The target was a DNA methylase from Bacteroidota.

Target sequence: MKEILTQINGIPIHKNFVENLPYNPKLKALLNEKRKAGILSEVIFWKQVRAKSFHHIDFDRQRIIGNYIVDFYVKKLGLIVEIDGWSHDLKKDYDELRQKYLESLGLKIFRVTDFDVKNNLSVVMKDLENFVVENYGC

Starting binder: MKLTKEQIVAALARAIEENPSLATHYSQSELQAAVEKITGVTDLDPDEVTDAHYDVLDEIAEQRKAQQ

Structure prediction before any mutation:
Amino acid sequence: MKEILTQINGIPIHKNFVENLPYNPKLKALLNEKRKAGILSEVIFWKQVRAKSFHHIDFDRQRIIGNYIVDFYVKKLGLIVEIDGWSHDLKKDYDELRQKYLESLGLKIFRVTDFDVKNNLSVVMKDLENFVVENYGC
Amino acid sequence: MKLTKEQIVAALARAIEENPSLATHYSQSELQAAVEKITGVTDLDPDEVTDAHYDVLDEIAEQRKAQQ
């Protein structure tokens, strides 16, 4: 029986844990640089999810998983949220390998663009609700 | 009141001794709460807690290598 984490629009959402996530300590310096950069779209999204403000779901921001730093992570769902900048189109092969690796660990990835976070935030948050319901809804 | 990085590291090391899952499957809010419980300080910078936590993980990994 699946353990319930929360409800979204009356739909129960089950937990999905991914244990023993790998961690590459060589990425700590890069993580500190990313945090200092203060990327606006990440700040905007964080304000929507911090302190369990998105349906009582606990988000981490900027977490090292394997050889990658993910923008947001939800431990109780095994869910990554990635905000793609305009430079991601130029790195398509890298992004596909990154996604395949993270999915091979049992994680799911919700991707949005920097533009949409800045300009269509309510749509982004609704799309996240739908993604969570579709993938974890009971 | 502020804590030094060394004080946060010590609190996290103690929290992990009491609950080893804080080293292997954790959230940043759980780490924050663990430090707050041990130290009584409630307005810690989450980035400082997570940075200290990675240092604790590195120390644990180094100790395991030294014992092999």

However plausible they seem, all structures and binding effects described here were computed, not measured.

The first step, p.Glu30Asp, underperformed in silico against the starting design, which remained the reference, meaning the best design so far. Both acids formed a salt bridge from binder helix 3 to target Lys75. With the shorter one, binder Thr24 gained a backbone hydrogen bond to target Asn20, while binder Thr50 lost its hydrogen bond to target Arg35, suggesting a shift in how the binder sat.

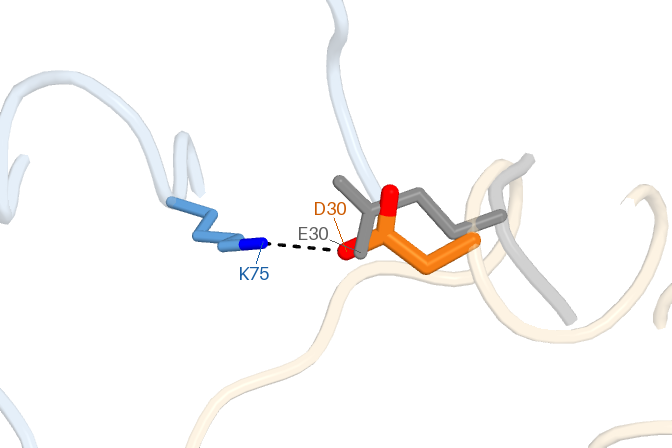
Close-up of p.Glu30Asp, with the old side chain in gray, the new one in orange and target Lys75 in blue. Here and below, any dashes link polar atoms that lie close in one sampled model; the text goes by what most predictions agree on, which may be fewer bonds.

The combination p.His25Asp + p.Gln28Asp + p.Tyr54Ile was predicted to diminish binding greatly, and no reliable pose emerged. In the reference, Tyr54 on binder helix 4 lay against target Tyr23, Lys28, Leu31 and Ile64 and hydrogen-bonded to the Ile64 backbone. Isoleucine lacked both ring and hydroxyl, and binder Asp28 put an acid where glutamine had touched target Asp60. Either could have hurt, but neither was isolated.

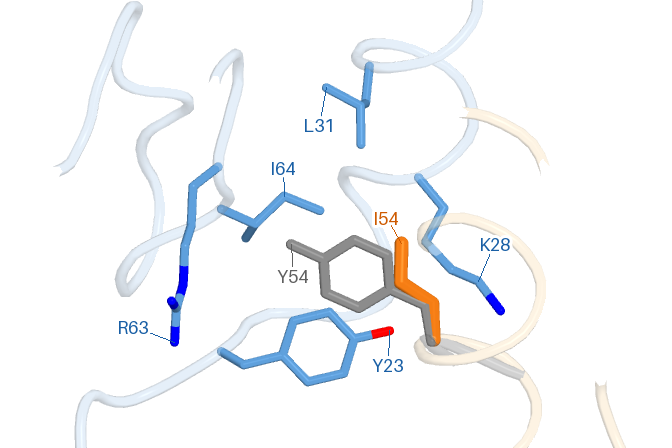
The p.Tyr54Ile replacement, overlaid on the reference pose, with target Tyr23, Lys28, Leu31 and Ile64.

With p.Tyr26Phe, the design underperformed in silico. This binder loop residue still rested on target Arg63 and kept its backbone hydrogen bond there. Elsewhere, binder Asp51 gained a hydrogen bond to target Asn32, and binder Thr50 lost its bond to target Arg35. The local contacts did not explain the preference for the hydroxyl.

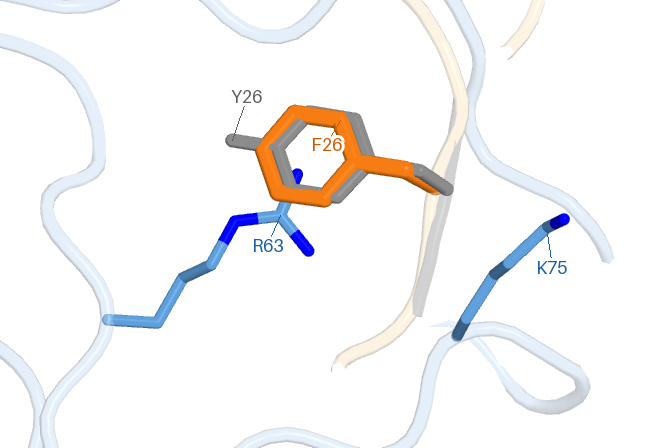
The p.Tyr26Phe site beside target Arg63 and Lys75.

On helix 4, p.Thr50Phe was predicted to diminish binding. The threonine's hydrogen bond to target Arg35 gave way to ring packing against target Arg63, and binder Tyr54 lost touch with target Leu31. The new packing apparently did not make up for these losses.

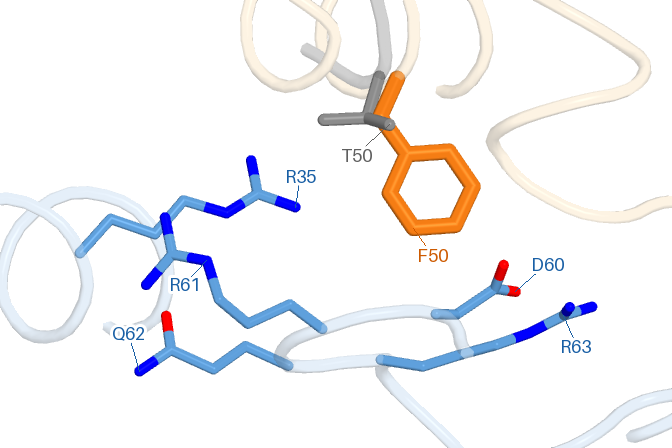
The p.Thr50Phe site with target Arg35, Arg61 and Arg63.

Next, p.Asp47Asn + p.Asp51Glu + p.Tyr54Phe underperformed badly in silico, leaving the binder's placement uncertain. Binder Asp47 had formed salt bridges with target Arg35 and Arg61, which a neutral amide could not reproduce, and phenylalanine had no hydroxyl to offer the target Ile64 backbone. Binder Asp51 had only grazed target Asn32 and Arg35. The lost charge and hydroxyl were plausible causes, though their effects could not be separated.

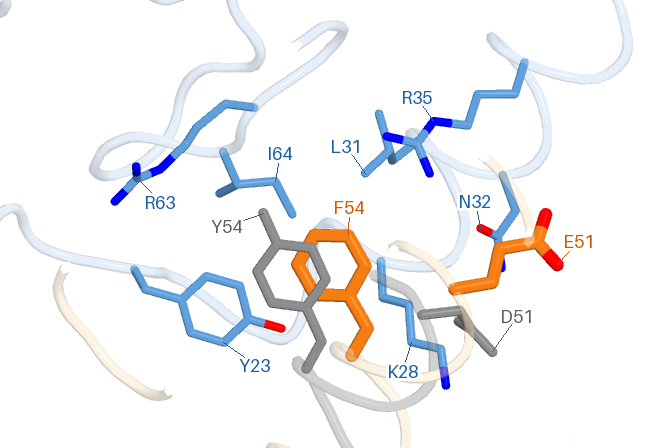
View of p.Asp51Glu + p.Tyr54Phe with target Tyr23, Asn32, Arg35 and Ile64.

The step p.Ser27Lys + p.Gln28Asp + p.Asp51Leu was predicted to diminish binding sharply and yielded no trustworthy complex. Ser27, in the binder loop, had hydrogen-bonded to target Asp58 while lying against target Lys75. A lysine there may have been too long or repelled by Lys75, and binder Asp28 again risked repulsion from target Asp60.

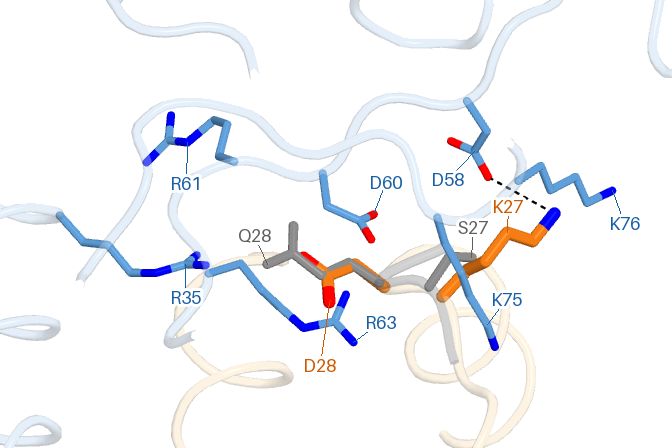
View of p.Ser27Lys + p.Gln28Asp with target Asp58, Asp60, Arg61 and Lys75.

The variant p.Tyr26Trp + p.Glu30Asp + p.Leu57His underperformed by a wide margin in silico, with no dependable binding mode. It enlarged the ring against target Arg63, shortened the acid paired with target Lys75 and put a polar residue where leucine had covered target Tyr23. Since p.Glu30Asp alone had cost less, one or both of the other replacements probably contributed.

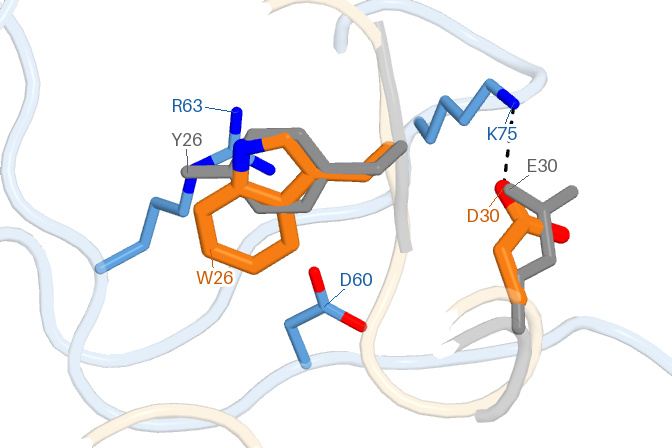
View of p.Tyr26Trp + p.Glu30Asp with target Asp60, Arg63 and Lys75.

At the start of helix 3, p.Gln28Tyr was predicted to boost binding. Tyrosine kept the backbone hydrogen bond and packing that glutamine had made with target Asp60. It also lay against target Arg63, and its side chain hydrogen-bonded to the target backbone at Gln62 instead of Arg61. A flat ring suited to an arginine neighbor, tipped with a hydroxyl, likely explained the gain. This design became the reference.

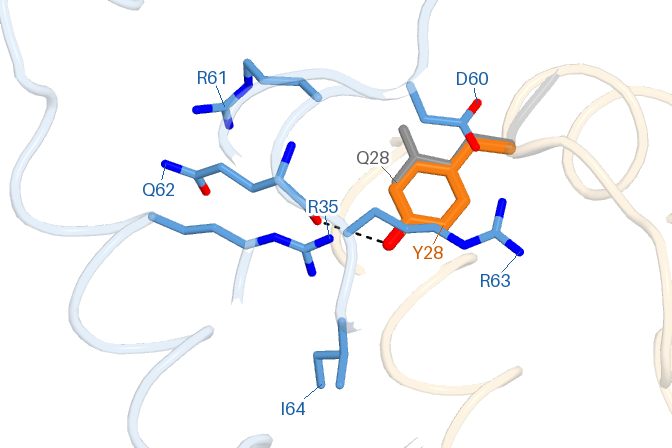
The p.Gln28Tyr site with target Asp60, Arg61, Gln62 and Arg63.

At the same position, p.Tyr28Lys heavily underperformed the new reference in silico, and the binder could not be placed with confidence. Lysine might have paired with target Asp60, but it gave up the ring and brought a positive charge near target Arg61 and Arg63, which probably mattered more.

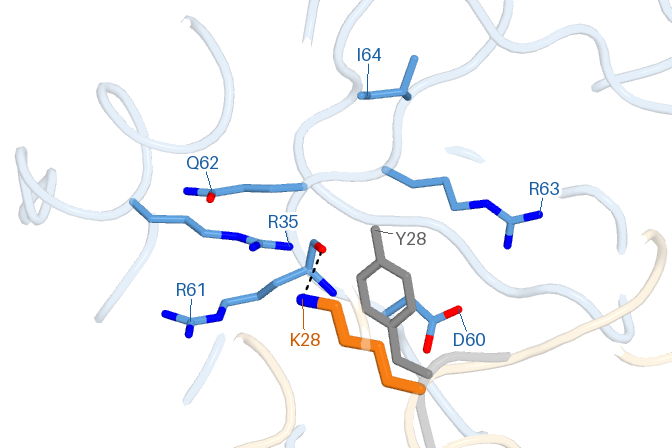
The p.Tyr28Lys site with target Asp60, Arg61 and Arg63.

In the loop, p.Ser27Thr was predicted to diminish binding markedly. Threonine retained the hydrogen bond to target Asp58 and the contact with target Lys75, and it added packing against that aspartate. Farther away, binder Leu57 came off target Tyr23. The extra methyl may have nudged the binder out of position, although the contacts hardly accounted for so large a penalty.

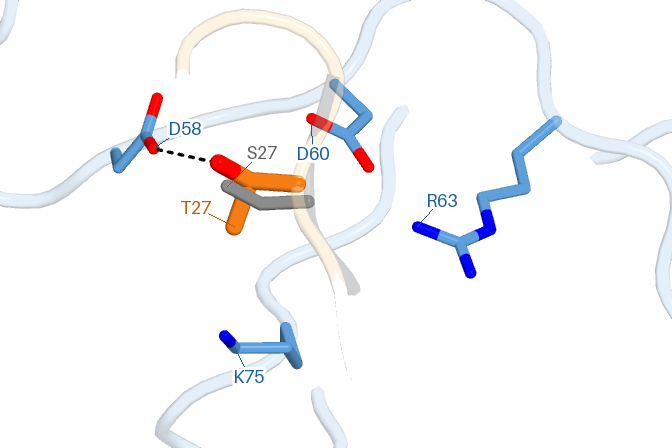
The p.Ser27Thr site beside target Asp58 and Lys75.

The replacement p.Thr50Glu underperformed in silico. Glutamate exchanged the threonine's hydrogen bond to target Arg35 for packing and a salt bridge with the same residue, so the contacts offered no clear reason. As phenylalanine had also fallen short, this position seemed to prefer a compact side chain.

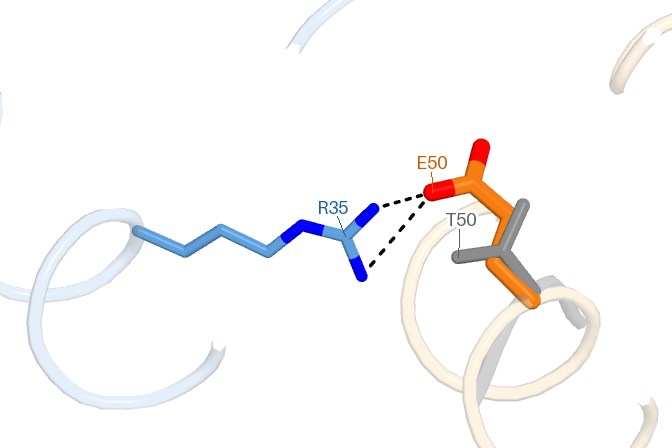
The p.Thr50Glu site with target Arg35.

Introducing p.Ser27Tyr was predicted to diminish binding severely, and no convincing pose was found. A large ring replaced the small side chain that had sat against target Asp58 and Lys75. Together with the threonine and lysine variants, this suggested little room for anything bigger than serine.

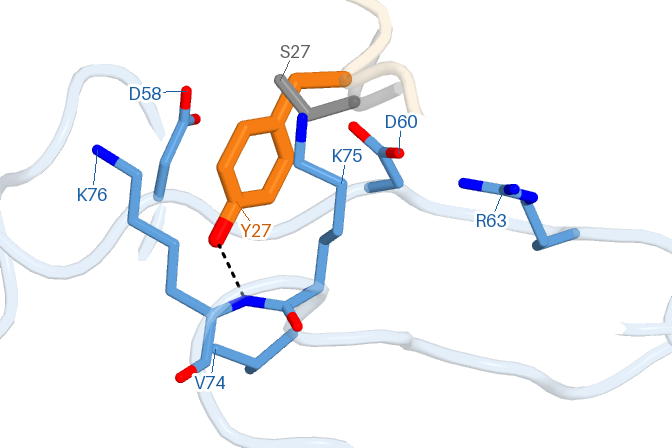
The p.Ser27Tyr site with target Asp58, Val74, Lys75 and Lys76.

In silico, p.Tyr28Ala + p.Asp47Tyr + p.Tyr54Asp greatly underperformed the reference, and its docking was unresolved. The step removed the ring on target Arg63, the acid paired with target Arg35 and Arg61, and the ring amid target Tyr23, Leu31 and Ile64. Placing a charge in that last, largely nonpolar patch was probably costly, but no single replacement could be blamed.

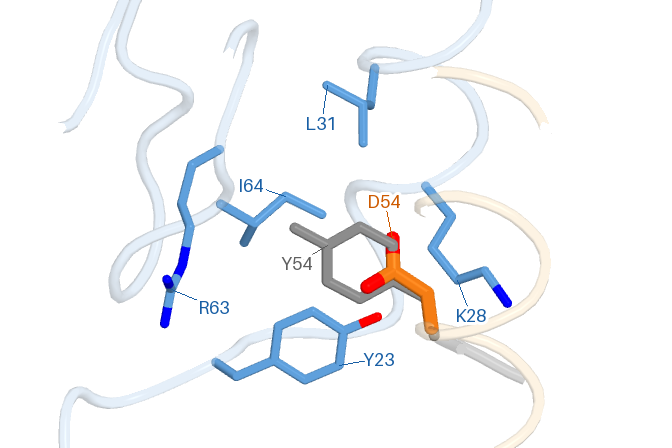
The p.Tyr54Asp site among target Tyr23, Lys28, Leu31 and Ile64.

Together, p.His25Glu + p.Tyr28Gln + p.His53Phe were predicted to diminish binding substantially, without a reliable structure to inspect. Returning to glutamine undid the earlier gain at binder position 28. Binder His25 had rested on target Phe17, Glu19 and Lys75 in the reference, so glutamate there may have been repelled by Glu19. Binder His53 had made no lasting target contact.

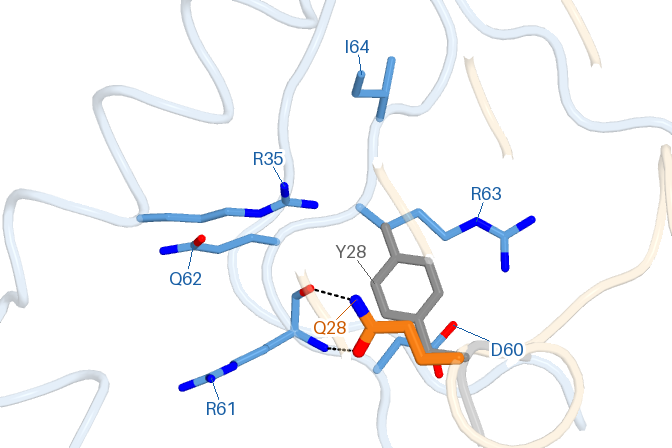
The p.Tyr28Gln site with target Asp60, Gln62 and Arg63.

The design carrying p.Ser27Tyr + p.Tyr54Phe + p.Leu57Tyr strongly underperformed in silico and had no well-defined pose. Because p.Ser27Tyr had done the same alone, the step revealed little about removing the hydroxyl of binder Tyr54 or placing another ring against target Tyr23.

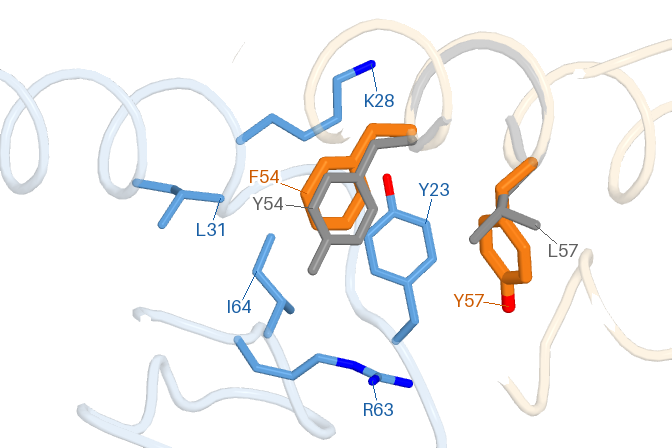
View of p.Tyr54Phe + p.Leu57Tyr, overlaid on the reference pose, with target Tyr23, Lys28 and Ile64.

The combination p.Val9Lys + p.His25Leu + p.Glu30Asp outperformed the reference in silico. Binder Leu25 lay on target Phe17, Glu19 and Lys75 as histidine had, though without the backbone hydrogen bond to Lys75. Binder Asp30 kept the salt bridge to that lysine but no longer packed against it. Binder Thr24 gained packing and a backbone-to-backbone hydrogen bond with target Asn20, while position 9, on binder helix 1, had no stable target contact before or after.

Leucine may have better suited the ring of target Phe17 and the aliphatic stems of its charged neighbors. However, no variant isolated it, and p.Glu30Asp alone had produced the same Asn20 hydrogen bond while underperforming. All three replacements were carried forward in the new reference.

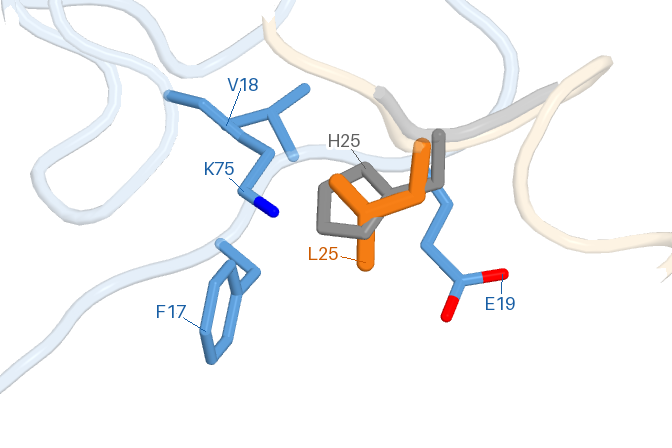
The p.His25Leu site with target Phe17, Val18, Glu19 and Lys75.

On helix 3, p.Gln32Ile was predicted to leave binding essentially unchanged. Neither side chain engaged the target consistently, which fitted that result, and the replacement was not kept.

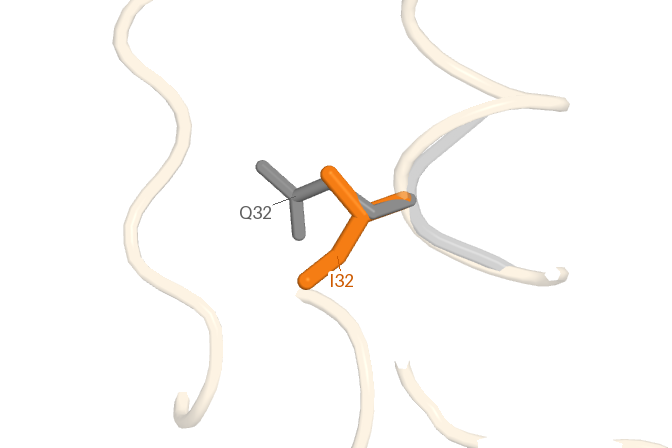
The p.Gln32Ile site, with no target residue near enough to be drawn.

The best design overall carried p.Val9Lys + p.His25Leu + p.Gln28Tyr + p.Glu30Asp. It far outperformed the starting binder in silico, and its interface was predicted with confidence.

Final binder: MKLTKEQIKAALARAIEENPSLATLYSYSDLQAAVEKITGVTDLDPDEVTDAHYDVLDEIAEQRKAQQ

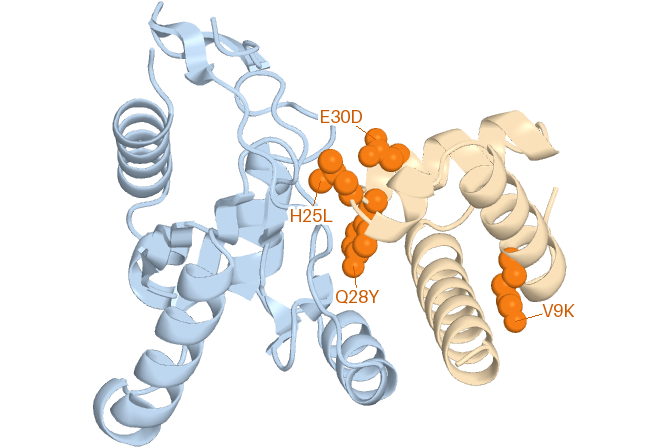
The whole final complex, with the target in pale blue, the binder in pale orange and the side chains that differ from the start as orange spheres.

The predictions favored a binder that held this target through two regions. The first was binder positions 24 to 30. There, the Thr24 backbone paired with target Asn20, a nonpolar Leu25 covered target Phe17, and tyrosines at 26 and 28 both lay against target Arg63 while supplying hydrogen bonds. Small hydroxyl side chains at 27 and 29 met target Asp58, and an acid at 30 met target Lys75. Tyrosine at 28 was the only replacement predicted to boost binding by itself.

The second region was binder helix 4. Its Tyr54 filled the patch formed by target Tyr23, Lys28, Leu31 and Ile64, with binder Leu57 also on Tyr23. Around these, binder Asp47 and a compact Thr50 engaged target Arg35, and the binder's Asp55 and Asp58 paired with target Lys28.

The predictions argued against enlarging binder Ser27, even by a methyl, and against lysine at 28, loss of the Tyr26 hydroxyl or larger residues at 50. Aspartate at 30 was favored only alongside the replacements at 9 and 25. Binder Asp47, Tyr54 and Leu57 looked worth preserving, although they were changed only in combinations. An added contact was no guarantee of better predicted binding.